Designing a minibinder against a Clostridium FeS cluster biogenesis protein

The target was an FeS cluster biogenesis domain-containing protein from Clostridium, possibly a single domain of it. Its site was a face of β-strands and the loops around them, and the binder was a helical protein of 91 residues.

Target sequence: MNIVFDEKVKKALLELLKDTSADYIRIKPFRGCGKPAYQISISFKGKKDDEEKINEINFVFSKEDRDIIDNIEIKYDKDIYNDGFYIRKIL

Starting binder sequence: SEEARVEAVLAVFARYVSPETVESIRAELERERDEELEKARRQPDDPGLNLDMVRFQAFWKVAVRAAAATGNPDAHDAVLDKLDELERELQ

The two are predicted to dock like this:
């Protein structure tokens, strides 16, 4: 599982987890026409999920989404929608 | 409809949290929708931007966060299952 993010993104992800009982970052792909859009939320790990710990961040995602989430880059810009997070496929 | 989707998710939350908490979640859903739509309208030249998808993704994000905030894994699983159902109906 390859999820790439820099220190600015890591700091923003840790801020989402601050002051909450949830300890996972959920990645959710939304499939439409063309390229998938990805969303991030704080979350628990559910029974249909896999988890991956990357650079000290605990990620969770549906087992069926594993392949679509592999090889993504998470970017952060505080001025865009989705709380500033932008995700793209890197293949 | 969006109103029907909101009521369906809130009905799931109502099985686990107080009516006051349900209404707090409703308010948060509406607030996040409005904030994310406003940010989306300020993103010129985003060819993948779909406002209906922005609305659903904002809805999904708040619902998952609220489910995690319950501290109850059963509530969290029930909400995520409902969200998956609603996403399929949207597509």
């Amino acid at each position: 599982m390859n999820i790439v993010f820099d220190e600015k993104v890591k700091k923003a992800l840790l801020e989402l987890l601050k002051d909450t009982s949830a300890d996972y970052i959920r990645i959710k792909p939304f499939r439409g026409c063309g390229k998938p859009a990805y969303q991030i939320s704080i979350s628990f790990k559910g029974k249909k999920d896999d988890e991956e710990k990357i650079n000290e961040i605990n990620f969770v995602f549906s087992k069926e989404d594993r392949d679509i989430i592999d090889n993504i880059e998470i970017k952060y810009d505080k001025d865009i929608y989705n709380d500033g997070f932008y995700i793209r496929k890197i293949l | 409809s969006e109103e029907a989707r909101v009521e369906a998710v809130l009905a799931v939350f109502a099985r686990y949290v107080s009516p006051e908490t349900v209404e707090s979640i409703r308010a948060e859903l509406e607030r996040e929708r409005d904030e994310e739509l406003e940010k989306a309208r300020r993103q010129p030249d985003d060819p993948g931007l779909n406002l209906d998808m922005v609305r659903f993704q904002a809805f999904w994000k708040v619902a998952v966060r609220a489910a995690a905030a319950t501290g109850n894994p059963d509530a969290h699983d029930a909400v995520l299952d409902k969200l998956d159902e609603l996403e399929r109906e949207l597509q």

Every structure and every verdict on binding below came from computation, not experiment. Initially, the binder's third helix lay across the target's strands, from Phe30 to Ile42. Its second helix approached target Tyr81 to Asp83, and its fourth reached target Lys28, Phe44 and Lys48. Each design was compared with the parent sequence, meaning the best found so far. Mutations always refer to the binder.

1. The first design combined Phe56Leu, Lys61Arg, Arg65Leu and Gln91Arg. Phe56 had rested on target Phe30, Lys61 had formed a salt bridge with target Asp83, Arg65 had lain against target Ile42, and Gln91 had grazed target Arg31. Under these mutations the predicted interface became weaker, so the parent stayed. Both leucines kept the old contacts, but Arg61 made no salt bridge, Arg91 brought positive charge near target Arg31, and binder Trp60 lost part of its footing. Any of these could have contributed.

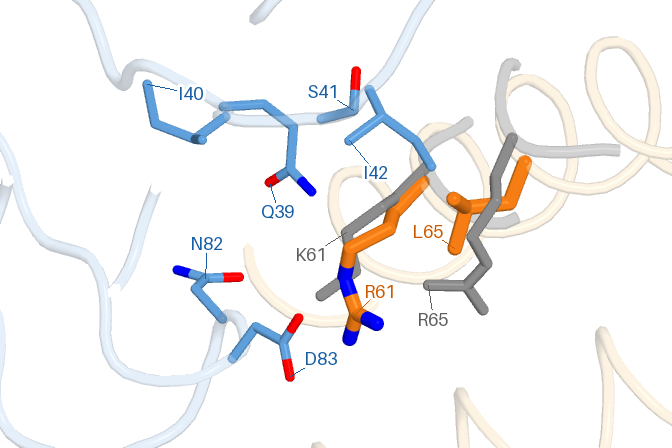
Lys61Arg and Arg65Leu near target Gln39, Ile42 and Asp83, with old side chains gray, new ones orange and target residues blue. Dashes in these pictures mark polar contacts in a single prediction; the text goes by what most predictions agree on, which may be fewer bonds.

2. Gln43Phe replaced a loop residue that only brushed target Tyr81. Given this mutation, the binder was predicted to bind about as before, and the parent was kept. The new ring merely skimmed target Asp79, probably burying too little surface to matter.

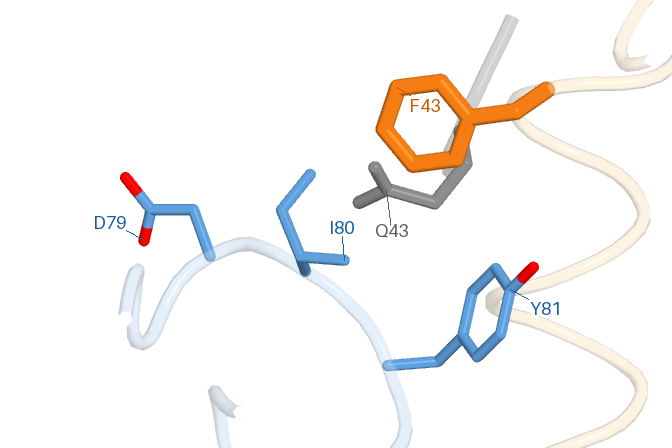
Gln43Phe beside target Asp79, Ile80 and Tyr81.

3. Glu36Asn was paired with Ala68Val. Glu36 had hydrogen-bonded to the backbone of target Asn82 while sitting near the like charge of Asp83, and Ala68 had scarcely reached the target around Ile42 to Phe44. The pair was expected to improve binding, and this design became the parent sequence. Asn36 made no lasting contact, whereas Val68 settled against target Ile42, Ser43 and Phe44. Relieved repulsion and better nonpolar filling were both plausible causes.

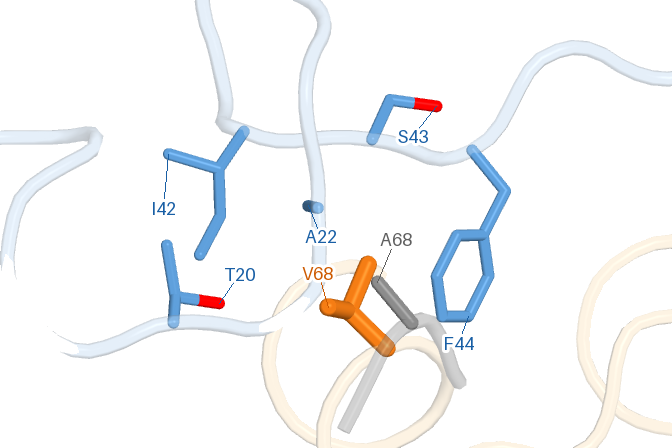
Ala68Val with target Ala22, Ile42, Ser43 and Phe44.

4. Next came Asn36Gln, Trp60Phe, Lys61Pro and Leu80Gln. Trp60 had covered target Arg26, Lys28, Phe30, Gln39 and Ser41, and Lys61 had bonded to target Gln39 and Asp83. Leu80 had grazed target Arg26, and Asn36 had no steady partner. The computed outcome was a large loss of binding, and the design was dropped. Phe60 reached only target Lys28 and Phe30, Pro61 made neither bond, and binder Gln57 left target Gln39. Proline, which lacks a backbone NH and disrupts helices, was a likely contributor.

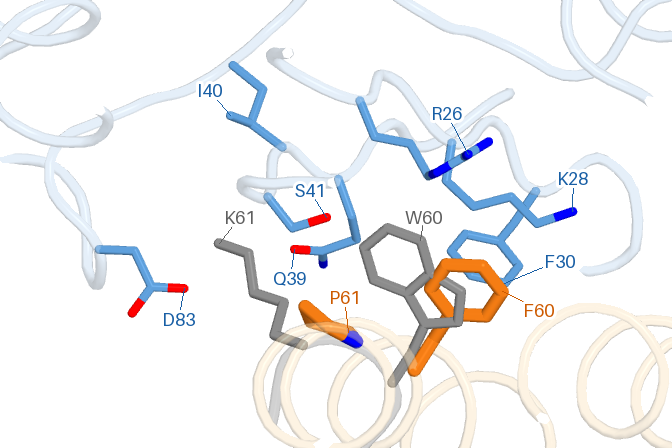
Trp60Phe and Lys61Pro with target Arg26, Lys28, Phe30, Gln39 and Asp83.

5. This design carried Lys61Gln, Arg65His, Asp77Glu and Asp81Thr. Lys61 and Asp81 had formed salt bridges with target Asp83 and Lys48 respectively, while Arg65 and Asp77 made only glancing contacts. The modelled interface became weaker, leaving the parent in place. Gln61 hydrogen-bonded to target Asp83 and the Ile40 backbone, and His65 met target Ile42, but Thr81 found no partner. The new contacts perhaps could not repay the loss of two charge pairs.

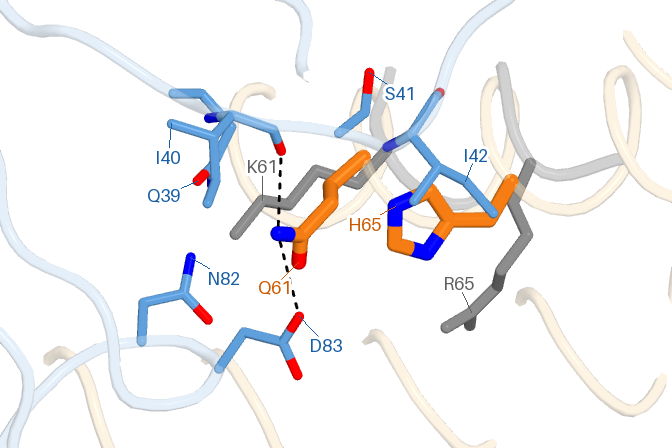
Lys61Gln and Arg65His near target Ile40, Ile42 and Asp83.

6. Lys39Leu, Phe56Tyr, Lys61Ala and Gln91Arg were made together. Lys39 and Gln91 had brushed target Asn82 and Arg31 respectively, Phe56 had rested on target Phe30, and Lys61 had held target Gln39 and Asp83. With these changes the binder was predicted to bind worse, and they were discarded. Leu39 gained target Tyr81 and Tyr56 kept target Phe30. However, Ala61 could make neither of lysine's bonds, and Arg91 again approached a like charge, which may have outweighed the added packing.

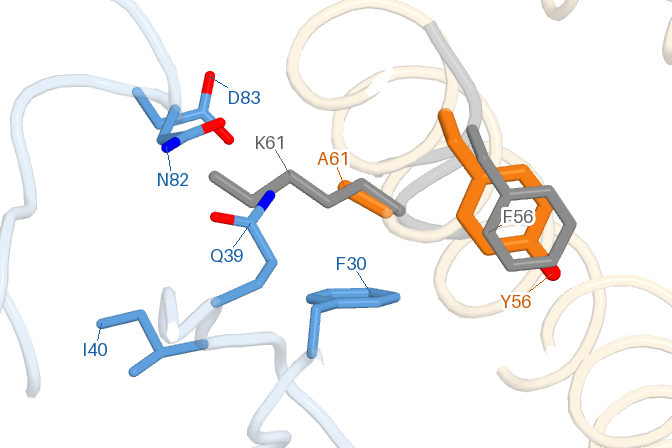
Lys61Ala and Phe56Tyr with target Phe30, Gln39 and Asp83.

7. The mutations here were Phe56Met, Ala58Thr, Trp60Phe and Glu87Asp. Phe56, Trp60 and Glu87 had all touched target Phe30, with Trp60 spanning the neighboring strands and Glu87 also pairing with target Lys28. Ala58 had no stable contact. The set was expected to improve binding and became the new parent sequence. Met56 kept target Phe30, Phe60 covered target Arg26, Lys28 and Phe30, Asp87 preserved the salt bridge, and Thr58 hardly participated. Binder Asn36 and Lys39 now engaged target Tyr81. The smaller side chains may have let the binder seat differently, though none could be credited individually.

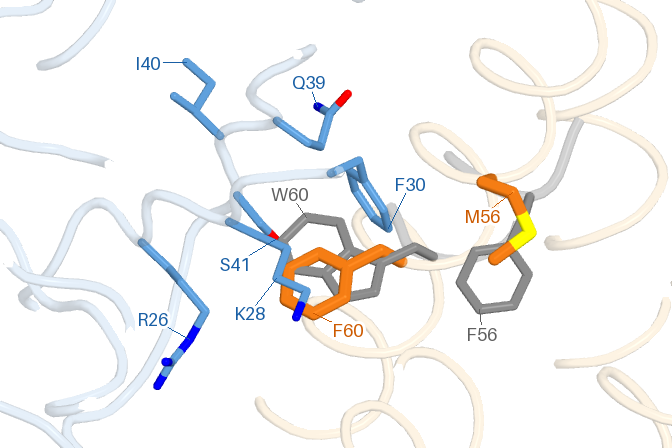
Trp60Phe and Phe56Met with target Arg26, Lys28 and Phe30.

8. Gln43Phe was combined with Phe60Leu, Val68Ala and Asp87Tyr. In the new parent, Gln43 lay against target Ile80 and Tyr81, Phe60 covered the patch around target Phe30, Val68 met target Ala22, Ser43 and Phe44, and Asp87 paired with target Lys28. The predicted outcome was a severe loss of binding, and the parent stood. The binder could not be placed reliably, so no new contacts could be read. Shrinking two packing residues while removing a salt bridge may have cost too much.

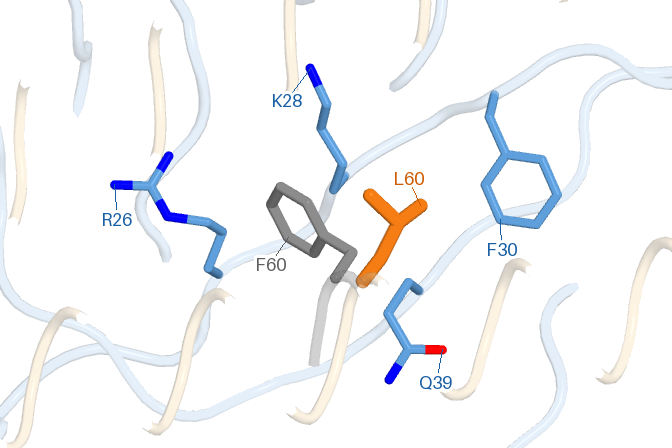
Phe60Leu with target Arg26, Lys28, Phe30 and Gln39.

9. This design introduced Asn36Glu, Val54Phe, Lys61Arg and Val68Ala. Asn36 and Val54 had touched target Tyr81, Lys61 had engaged target Gln39, Ser41 and Asp83, and Val68 had reached target Ala22, Ser43 and Phe44. Under these mutations the computed interface became much weaker, and the design was rejected. Glu36 and Phe54 kept their contacts, and Arg61 retained the salt bridge, so that bond alone was not enough. Ala68 lost target Ala22 and Phe44, and binder Met53 lost target Phe30 and Ala37, suggesting poorer packing at both ends of the helix.

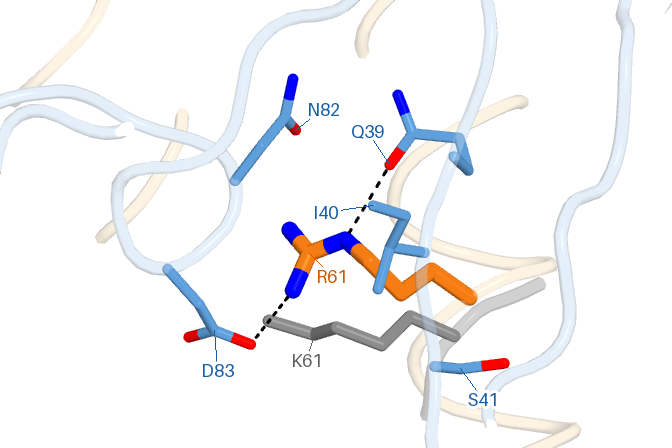
Lys61Arg with target Gln39, Ser41, Asn82 and Asp83.

10. Arg65Tyr and Asp77Glu altered residues that had rested on target Ile42 and Lys47 respectively. Given both, the binder was predicted to bind far worse, and neither was kept. Tyr65 added contact with target Ser41, and Glu77 bonded to the target Lys47 backbone. Elsewhere, however, Met56 lost target Phe30, Phe60 lost target Arg26, and Gln57 lost its bond to target Gln39. The local gains seemed to come at the expense of the central interface.

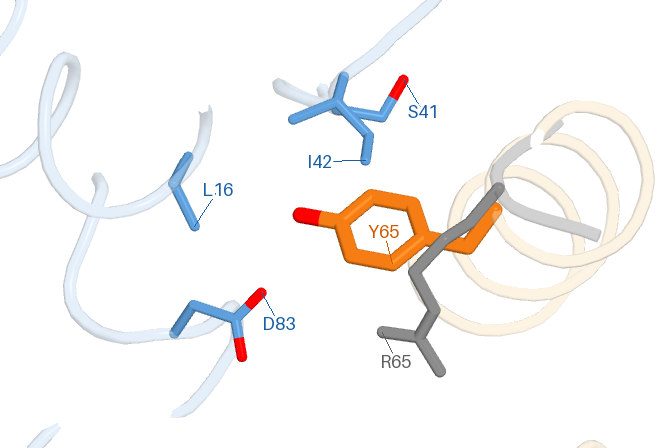
Arg65Tyr near target Ser41, Ile42 and Asp83.

11. Lys61Pro was made alone. Lys61 had lain against target Gln39 and Ser41, with a backbone hydrogen bond to Ser41 and a salt bridge to Asp83. The mutation was expected to weaken binding greatly and was discarded. Pro61 kept the packing but neither bond, and binder Gln57 lost its hydrogen bonds to target Tyr38 and Gln39. Binder Arg65 took over the salt bridge, so helix distortion and lost hydrogen bonds probably mattered beyond charge alone.

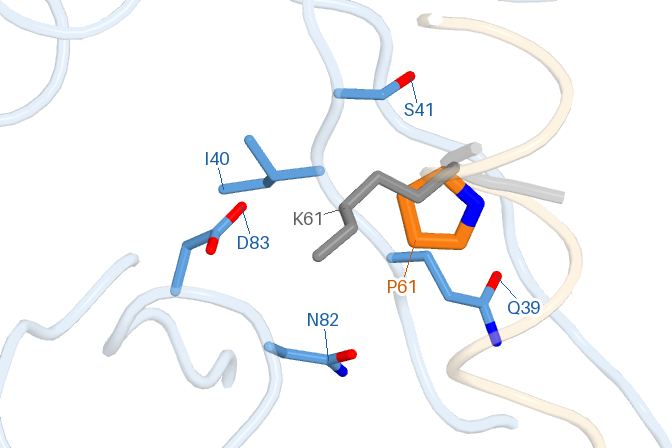
Lys61Pro with target Gln39, Ser41 and Asp83.

12. Asp84Tyr replaced a residue that had formed a salt bridge with target Lys28. The computed outcome was no real change in binding, and the parent remained. Tyr84 leaned on target Lys28 and Ser62. With binder Asp87 also serving that lysine, the second acid was apparently dispensable.

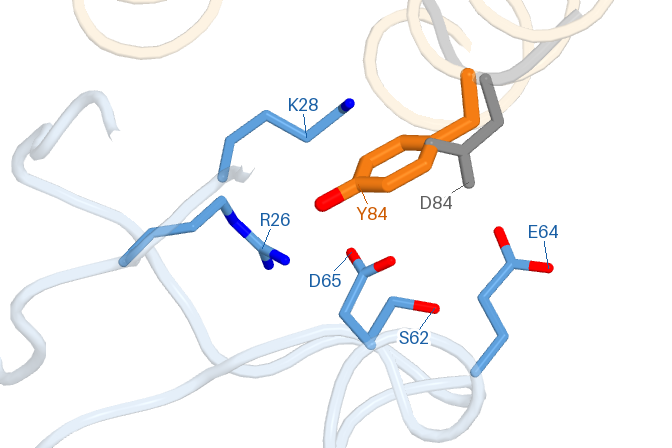
Asp84Tyr beside target Arg26, Lys28 and Ser62.

13. Asp81Glu lengthened the acid that paired with target Lys48. Under this mutation the predicted interface became neither stronger nor weaker, so it was not adopted. The salt bridge persisted, presumably because a flexible lysine could accommodate either length.

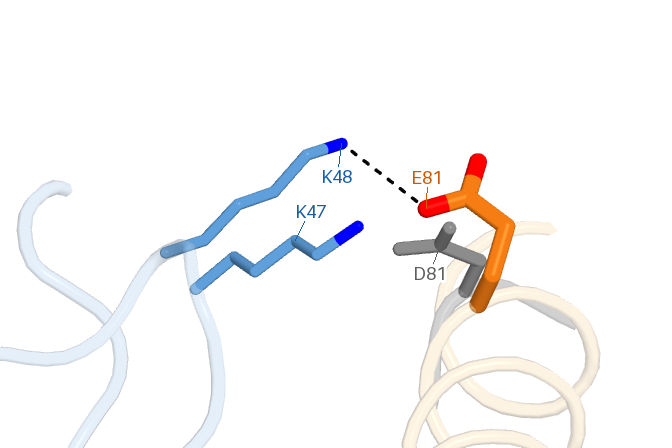
Asp81Glu with target Lys47 and Lys48.

14. Gly48Glu, Met53Tyr, His76Gly and Asp87Gln came together. Gly48 had no steady partner, Met53 had touched target Phe30 and Ala37, His76 had hydrogen-bonded to target Ser43 and Phe44, and Asp87 had paired with target Lys28. With all four, the binder was predicted to bind much as before, and the parent was retained. Gly76 gave up histidine's bonds, but Tyr53 bonded to the target Gly32 backbone, and Gln87 to target Lys28 and the Pro29 backbone. Gains and losses may have cancelled.

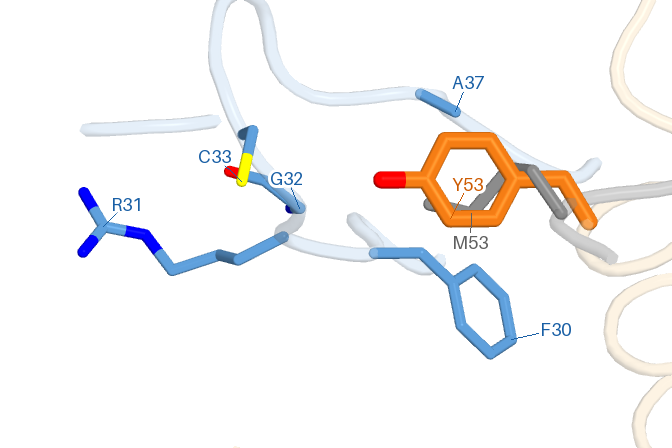
Met53Tyr near target Phe30, Gly32 and Ala37.

15. Phe60Tyr and Asp87Glu changed the ring covering target Arg26, Lys28 and Phe30 and the acid paired with Lys28. They were expected to leave binding essentially as it was, and were not carried forward. Tyr60 covered the same residues, while Glu87 kept the salt bridge and touched target Phe30. Both likely preserved the chemistry that mattered.

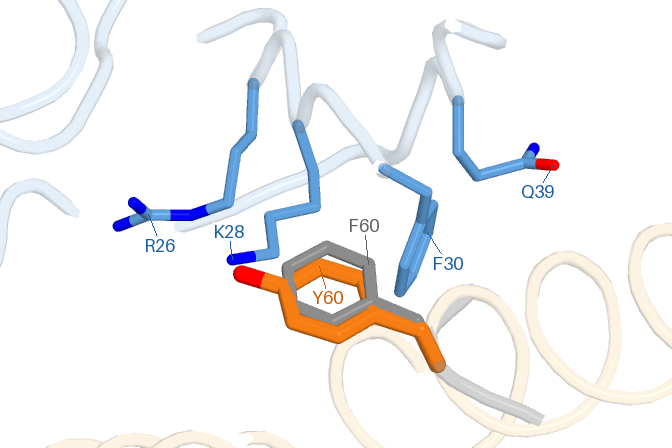
Phe60Tyr with target Arg26, Lys28 and Phe30.

16. Gln43Phe was tested alone on the current parent, in which Gln43 lay against target Ile80 and Tyr81. The predicted outcome was a gain in binding, and the design became the parent sequence. Phe43 contacted both residues, and binder Asp46 gained a hydrogen bond to target Tyr81. Unlike in design 2, this loop already sat against the target, which probably gave the ring nonpolar surface to bury.

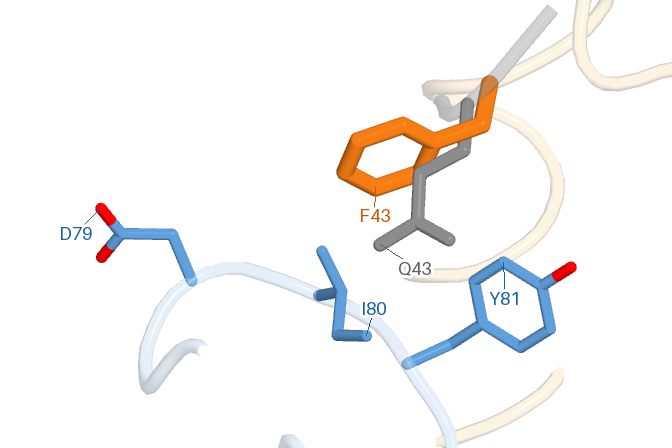
Gln43Phe next to target Asp79, Ile80 and Tyr81.

17. Thr58Tyr accompanied Val64Asn. Thr58 had no lasting contact, whereas Val64 had rested on target Ser41 and Ser43. Under the pair, the modelled interface became much weaker, and the parent stayed. Tyr58 found no partner, while Asn64 hydrogen-bonded to target Ser41 and the Ile42 backbone. The binder shifted, and Asn36 lost its bonds to target Asn82. Satisfying a polar group at a formerly nonpolar contact may have disturbed the wider fit.

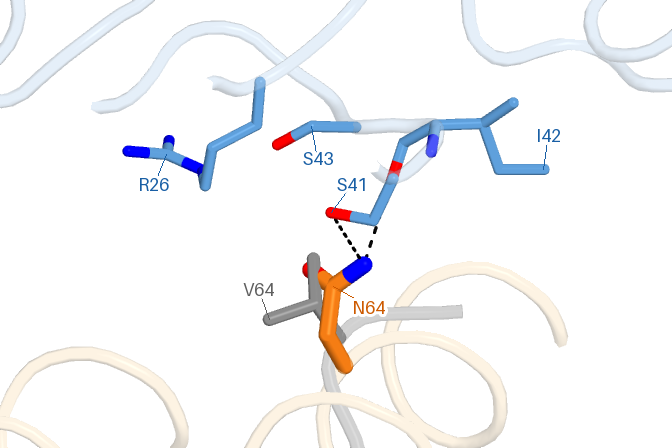
Val64Asn with target Ser41, Ile42 and Ser43.

18. Lys39Phe was joined by Asp87Phe. Lys39 had lain along target Asp79 to Tyr81 and hydrogen-bonded to the Lys78 and Ile80 backbones, while Asp87 had paired with target Lys28. Given these mutations, the binder was predicted to bind far worse, and they were dropped. Phe39 kept the packing and Phe87 reached target Phe30, but neither could reproduce the polar bonds. Binder Asn36 also released target Asn82. Added nonpolar surface apparently did not compensate.

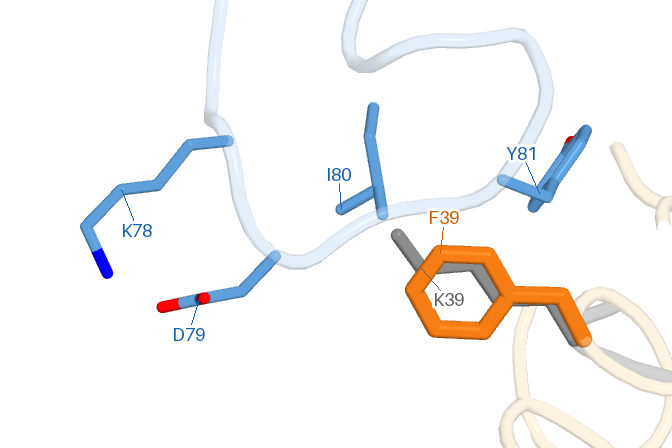
Lys39Phe beside target Lys78, Asp79, Ile80 and Tyr81.

19. Arg65Ala and Val68Ala shortened one residue touching target Ile42 and another touching target Ala22, Ser43 and Phe44. The pair was expected to weaken binding sharply and was not kept. Ala65 still met target Ile42, but Ala68 only skimmed its surroundings. Underfilling this patch was a likely cause, although the share due to Arg65Ala was unresolved.

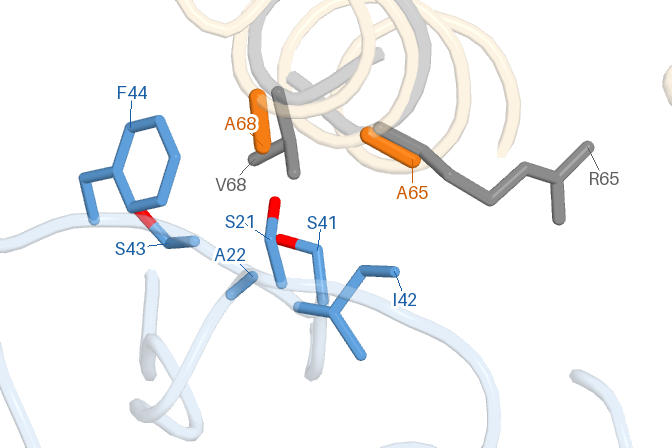
Val68Ala and Arg65Ala with target Ala22, Ile42, Ser43 and Phe44.

Design 16 was the best overall, with a confidently modelled interface and far better predicted binding than the start. It carried Glu36Asn, Gln43Phe, Phe56Met, Ala58Thr, Trp60Phe, Ala68Val and Glu87Asp.

Final binder sequence: SEEARVEAVLAVFARYVSPETVESIRAELERERDENLEKARRFPDDPGLNLDMVRMQTFFKVAVRAAVATGNPDAHDAVLDKLDELDRELQ

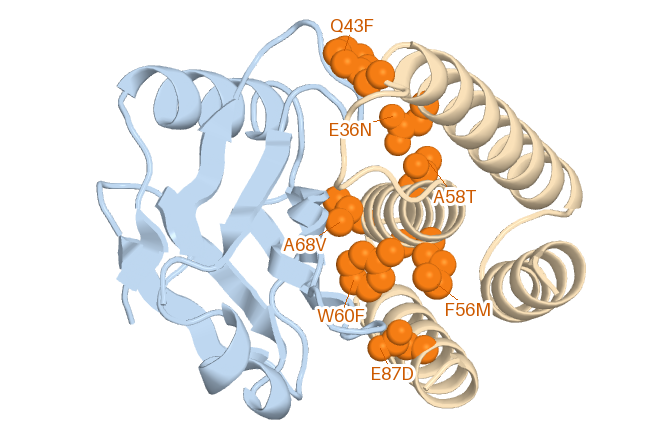
The final complex, with the target pale blue, the binder pale orange and side chains that differ from the start as orange spheres.

The predictions favored an intact third helix carrying an aromatic ring at binder position 60, over target Arg26, Lys28 and Phe30, with Met56 alongside and valines at 64 and 68 against the target's Ser41 to Phe44 stretch. Lys61, facing target Gln39 and Asp83, and Arg65, against target Ile42, were best left alone, since every design replacing either fared worse. At the target's Lys78 to Asn82 loop, the models preferred neutral Asn36, the backbone bonds of Lys39, and Phe43 once it could reach target Ile80 and Tyr81. Target Lys48 accepted either acid at binder position 81, and target Lys28 was suited by an acid, or possibly glutamine, at 87.

The clearest thing to avoid was proline at binder position 61. Alanine at 68, asparagine at 64, leucine at 60, aromatic rings at 39 or 87, and arginine at 91 also accompanied predicted losses, though only in combination with other mutations.